Side-chain edits to a minibinder against a Pseudomonas anti-anti-sigma factor

The starting design is a 94-residue minibinder that rests its second and third helices and a loop against its target, an anti-anti-sigma factor from Pseudomonas. Every structure and outcome here is a computed prediction, and none has been measured.

Target sequence: MIAFERVGERLQAAVHTELTIYQVAELHSAASPWLAQPCDWALDLDEVPEIDGAGLQWLLHLYHQLRASGHALSVTQASACVAEAMRLCPTALASPACP

Starting design: SSGEAKKVIEELLEVMEKLGKEIKENSGIDDNTFKEMVEMKIDKPKDAFRVLKFFYRAADRFLKMMGDKASKEFKKKLKEFKELLEELEKLINS

This is the structural model for those sequences.
Amino acid sequence: MIAFERVGERLQAAVHTELTIYQVAELHSAASPWLAQPCDWALDLDEVPEIDGAGLQWLLHLYHQLRASGHALSVTQASACVAEAMRLCPTALASPACP
Amino acid sequence: SSGEAKKVIEELLEVMEKLGKEIKENSGIDDNTFKEMVEMKIDKPKDAFRVLKFFYRAADRFLKMMGDKASKEFKKKLKEFKELLEELEKLINS
Repeated sequence: MIAFERVGERLQAAVHTELTIYQVAELHSAASPWLAQPCDWALDLDEVPEIDGAGLQWLLHLYHQLRASGHALSVTQASACVAEAMRLCPTALASPACP
Repeated sequence: SSGEAKKVIEELLEVMEKLGKEIKENSGIDDNTFKEMVEMKIDKPKDAFRVLKFFYRAADRFLKMMGDKASKEFKKKLKEFKELLEELEKLINS
């Protein structure tokens, strides 16, 4: 569902499943240990076939949690459906200074 | 009209809050993000509609996942939400 590889000071993460309410609890559980020892994330979403509101909310939560620890989330690739969803909230995932 | 669309969006936000309460209790996912996204788009009803559809899809899937564990109130509110979305769609396409 999600694969992690630490490369230097960055975590490379790739999601291979849907970003939907069916998956977000398991995705969050898998991500939790890495968020406890935070670093910058490079997140590949190119293989995500579907996203709903729970998935988008999880991405925003991930972004905010990393920023709270002084780190960035960078979405390196996005499938068409994810890219469309991100356009609804571009500032949260484009890494501007958060208010 | 634009004023009518805003009123329907406000009704959708009220119903969304009630639906999100039960989802949050069973998933731990905070629903305030959707409220803020819709409020930022109150003057762009087509964009607000897209955000509300993303929430509807998640809420509908939540009902399917929970089955009989979902409250009767949740089922009733989800039907109300869908009907309001259909009303909003007519307003933005007229």

From the binder's loop, I29 and D30 reach target V24 and Q57. On helix 2, T33, F34, M37 and K41 cover target G53, Q57, L60, L88 and C89. On helix 3, R50, V51 and F54 gather around target L88, while A58 faces target D52, G53 and A54. Further along, binder R61, F62 and M65 meet the target loop bearing I21 and Y22.

Round 1. K41F, in helix 2, is predicted to be harmless but brings no gain. The lysine lies against target L88 and hydrogen-bonds to its backbone, whereas phenylalanine leans on target P90. The new nonpolar contact may roughly repay what is lost. The starting design remains the current lead.

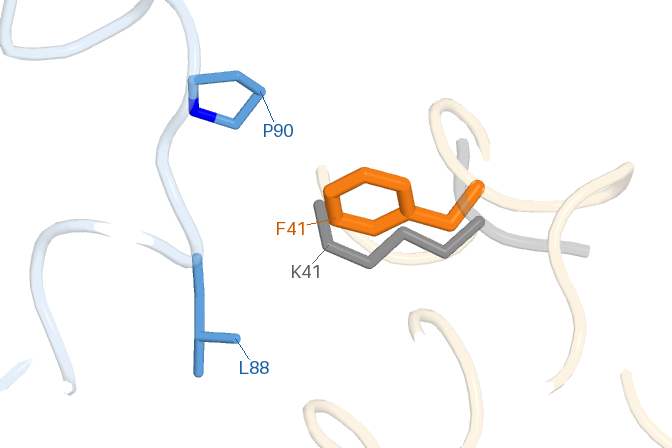
K41F beside target L88 and P90, with the old side chain in gray, the new one in orange and target residues in blue. Only one of the repeated predictions is pictured each time, with dashes for its possible hydrogen bonds; the text goes by what most predictions agree on, which may be fewer bonds.

Round 2. With F55R, in helix 3, the design is predicted to bind worse, and the edit is dropped. The phenylalanine only grazes target G53, and the arginine variant cannot be placed reliably on the target. So slight a contact explains little; the ring may instead support the binder's own fold.

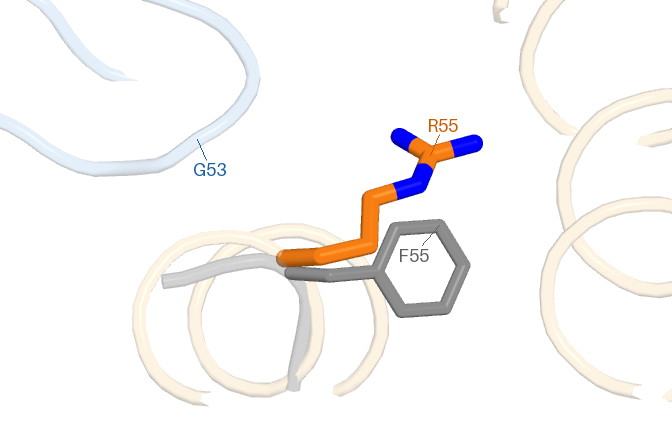
F55R with target G53.

Round 3. R61M, also in helix 3, is computed to be unfavorable. The arginine forms salt bridges with target E50 and D52 while lying against target I21 and Y22. Methionine is long but uncharged, and its variant has no dependable binding arrangement. This acidic patch probably needs a positive partner, and R61 stays.

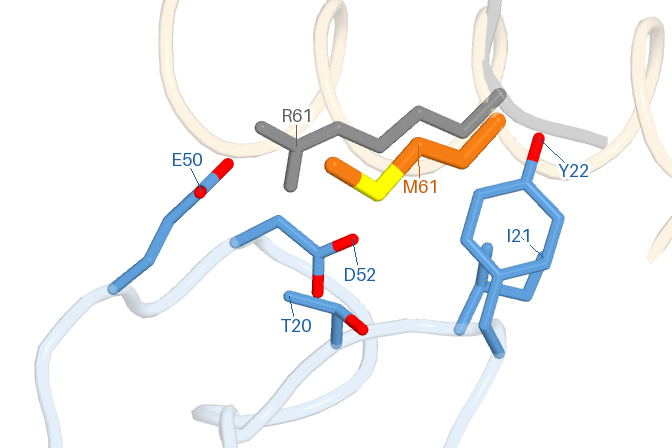
R61M among target T20, I21, Y22, E50 and D52.

Round 4. The loop edit D31L is predicted to bind better. Aspartate scarcely reaches target Q57, but leucine settles against both Q57 and target A54. Elsewhere, binder T33 gains a hydrogen bond to target Q57 as binder F34 loses touch with it, and binder R61 and M65 pick up target T20 and I21, respectively. A nonpolar side chain likely covers this helix surface better than a short, charged one. This variant becomes the current lead.

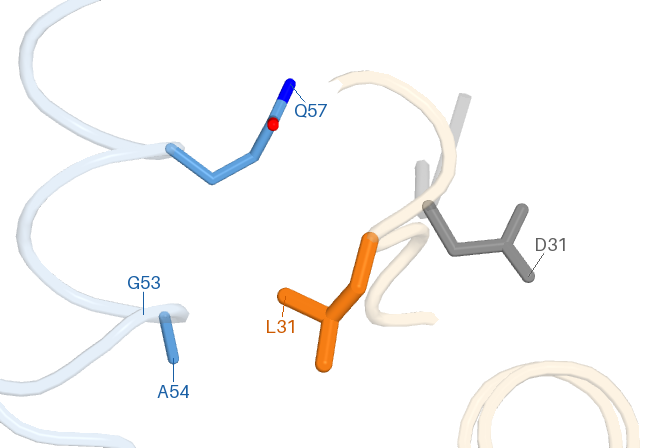
D31L next to target G53, A54 and Q57.

Round 5. F54L, in helix 3, outperforms the current lead in silico by a wide margin. Phenylalanine touches target I51, D52, A85 and L88. Leucine retains only D52 and A85, along with the backbone-to-backbone hydrogen bond to target G53. The contacts alone do not explain the gain, though a smaller side chain may let the helix seat more comfortably. L54 is carried forward with L31.

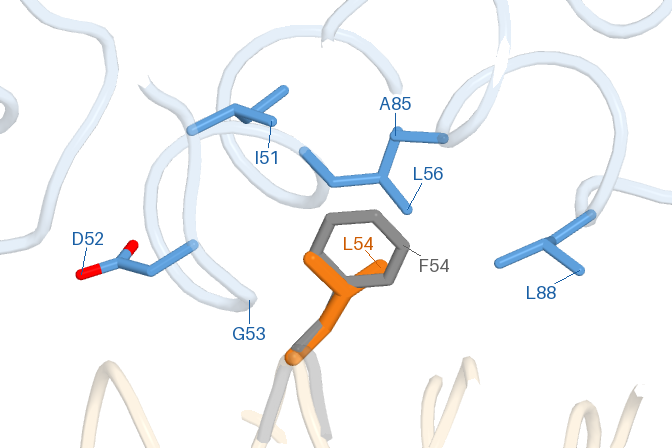
F54L amid target I51, D52, G53, L56, A85 and L88.

Round 6. A58D, a turn further along helix 3, is expected to hurt badly and is set aside. The alanine's methyl group fits against target D52 and G53; with aspartate, the binder's placement becomes uncertain. Crowding and repulsion from target D52 are both plausible causes.

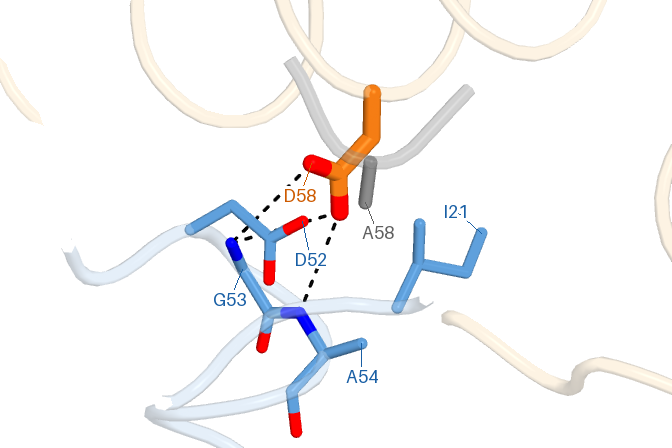
A58D facing target I21, D52, G53 and A54.

Round 7. A58N is predicted to bind far worse. Alanine's fit against target D52 and G53 again gives way to an ill-defined complex. Because asparagine is neutral, repulsion cannot account for both results, and added bulk or polarity is the likelier common cause. Alanine stays.

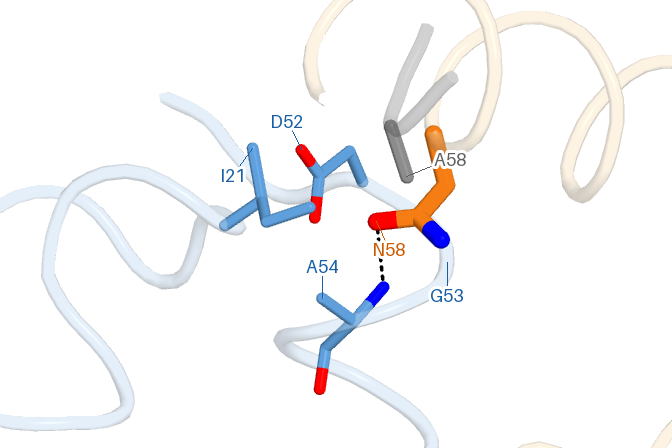
A58N with target I21, D52, G53 and A54.

Round 8. L54Q is computed to be strongly unfavorable. Glutamine preserves the backbone hydrogen bond to target G53 and the contact with target D52, but gives up leucine's contact with target A85. A polar amide is probably a poor neighbor for that alanine's methyl group. The current lead keeps leucine.

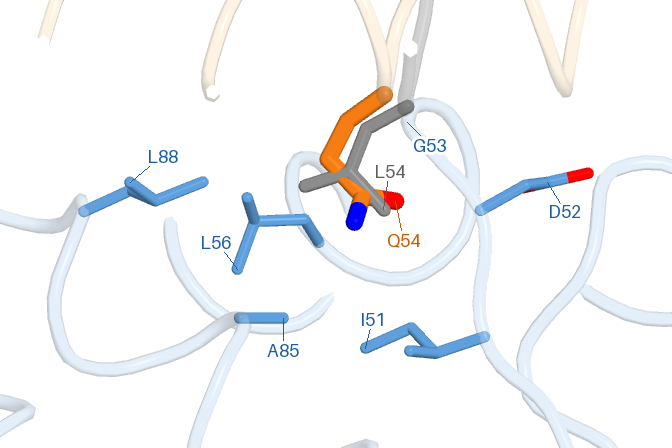
L54Q among target I51, D52, G53, L56, A85 and L88.

Round 9. A58E underperforms severely in silico and is not kept. Where alanine nestles against target D52 and G53, glutamate yields no trustworthy arrangement. Extra reach and flexibility offer no rescue, which suggests that there is little room here.

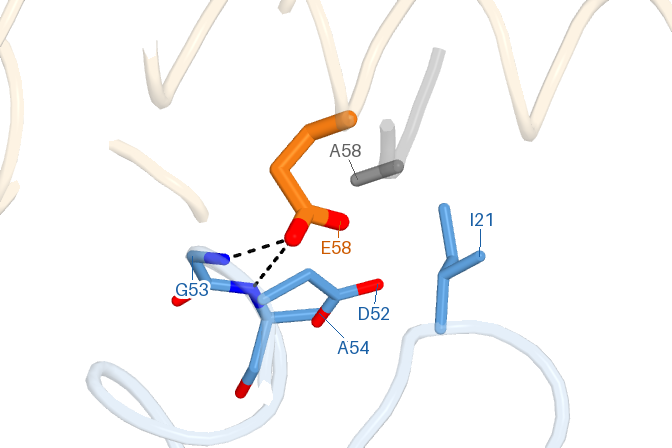
A58E beside target I21, D52, G53 and A54.

Round 10. K41M, in helix 2, is predicted to be harmful. Methionine loses lysine's hydrogen bond to the backbone of target L88 and only brushes that residue. Binder M37, M40 and L54 also part from target L88, P90 and A85, respectively. Unlike phenylalanine in round 1, methionine seems to offer nothing in exchange, so K41 remains.

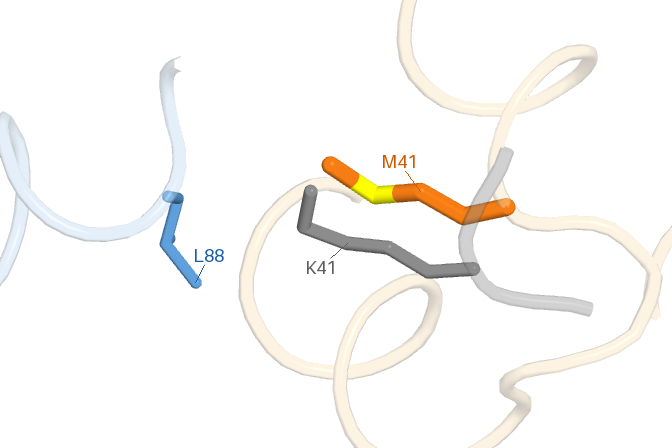
K41M next to target L88.

Round 11. F49Y, in helix 3, leaves predicted binding essentially unchanged. Neither ring makes lasting contact with the target, so the added hydroxyl presumably has nothing to engage across the interface. The edit is not carried forward.

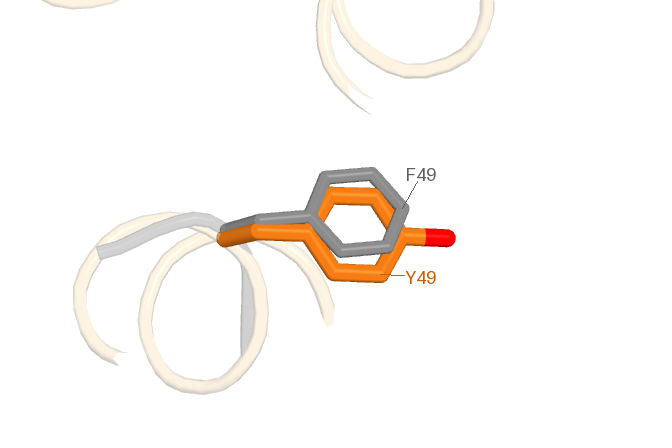
F49Y, with no target residue near enough to be drawn.

Round 12. With L54W, the design is predicted to bind much worse. Leucine sits against target D52 and A85, whereas the tryptophan variant finds no well-defined position on the target. Together with round 5, this suggests that aromatic rings are too bulky for the site. Leucine is retained.

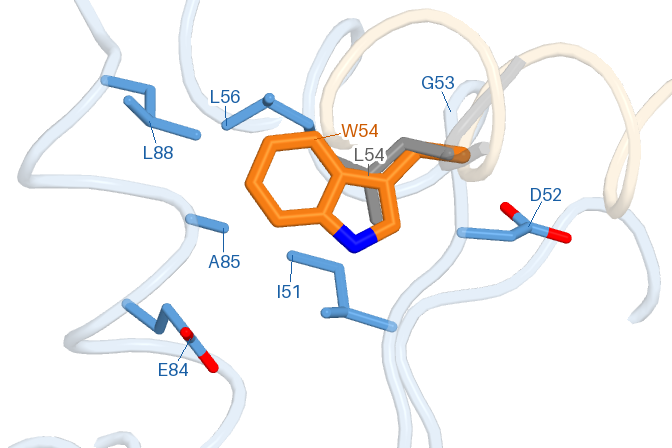
L54W amid target I51, D52, G53, L56, E84, A85 and L88.

Round 13. L54N is expected to hurt a great deal and is discarded. The modelled complex is too uncertain to show what replaces leucine's contacts with target D52 and A85. Asparagine is branched like leucine but polar, so avoiding bulk appears insufficient: the side chain probably must be hydrophobic too.

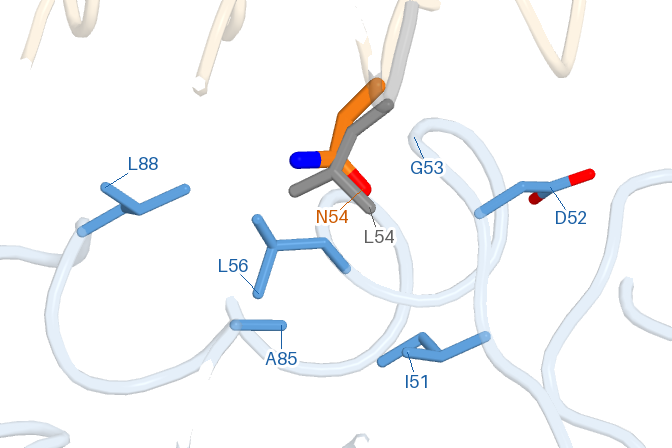
L54N with target I51, D52, G53, L56, A85 and L88.

Round 14. T33D, near the start of helix 2, is predicted to be very helpful. In the current lead, threonine only skims target Q57 and L60. Aspartate presses against both and hydrogen-bonds to Q57 through its backbone and its side chain. Binder M37 also trades target L88 for target L56 and L60. The carboxylate is a good acceptor for glutamine's amide, and that pairing may draw helix 2 into a closer fit. D33 joins L31 and L54 in the current lead.

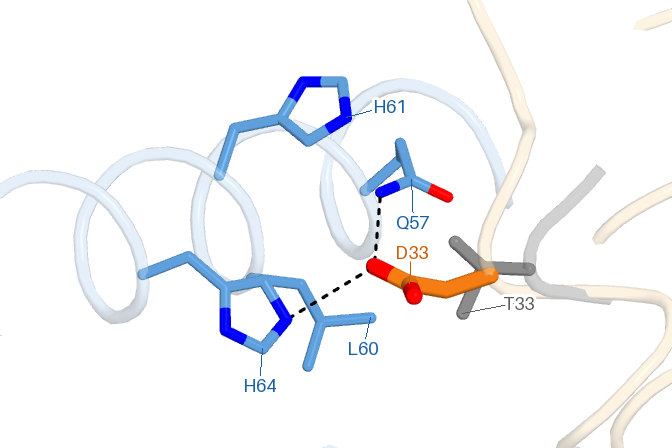
T33D alongside target Q57, L60, H61 and H64.

Round 15. R57V, in helix 3, is computed to be about neutral. Arginine hydrogen-bonds to the backbone of target I51, while valine rests on target D52 instead. Binder F34 loses target L56, and binder R61 loses target T20. Either these interactions contribute little or the new contact offsets them. The current lead keeps R57.

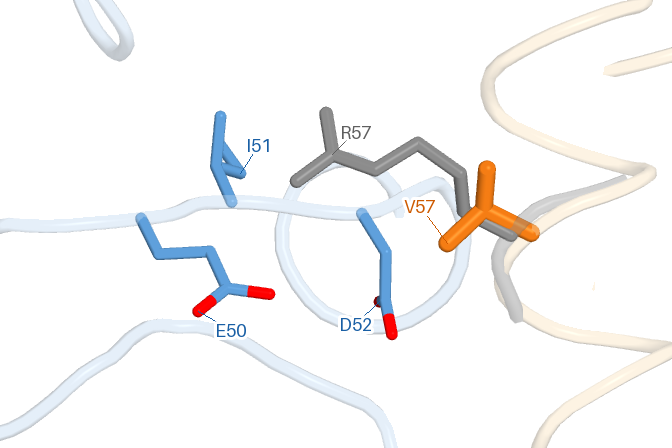
R57V near target E50, I51 and D52.

Round 16. L54R underperforms the current lead heavily in silico and is not adopted. Arginine keeps the contact with target A85 and the backbone bond to target G53. It no longer lies against target D52, but adds a salt bridge to target E84 and a hydrogen bond to the backbone of target I51. These additions do not explain the decline. As the other variants here suggest, fitting a long, charged group into this site may cost more than its bonds return.

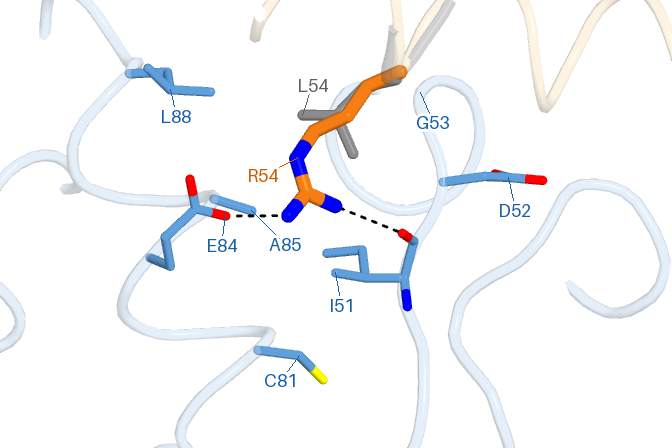
L54R among target I51, D52, G53, C81, E84, A85 and L88.

The best design overall carries D31L, F54L and T33D. It is predicted to bind far better than the start, and its interface is modelled with confidence.

Final design: SSGEAKKVIEELLEVMEKLGKEIKENSGIDLNDFKEMVEMKIDKPKDAFRVLKLFYRAADRFLKMMGDKASKEFKKKLKEFKELLEELEKLINS

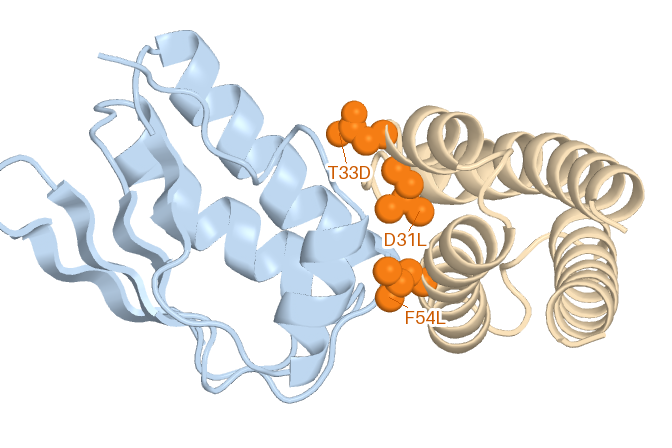
The whole final complex, with the target in pale blue, the binder in pale orange and the side chains changed by D31L, T33D and F54L as orange spheres.

Against this target, the predictions favor a close fit between binder helix 3 and the region around target D52 and G53. Binder position 54 does best with leucine, a medium-sized aliphatic residue that reaches target A85 while its backbone bonds to target G53. Position 58 favors the small alanine, and position 61 favors arginine, paired with target E50 and D52. Phenylalanine is preferred to arginine at binder position 55, perhaps for the sake of the fold.

Along the target helix carrying A54, Q57 and L60, the predictions favor a nonpolar leucine at binder position 31 and a hydrogen-bonding aspartate at 33. Position 41 appears to need a side chain that stays engaged, either lysine on target L88 or phenylalanine on target P90. Binder positions 49 and 57 tolerate the edits tried. The changes predicted to be worth avoiding are aromatic, polar or charged residues at 54, larger polar or acidic residues at 58, methionine at 41, and loss of the positive charge at 61.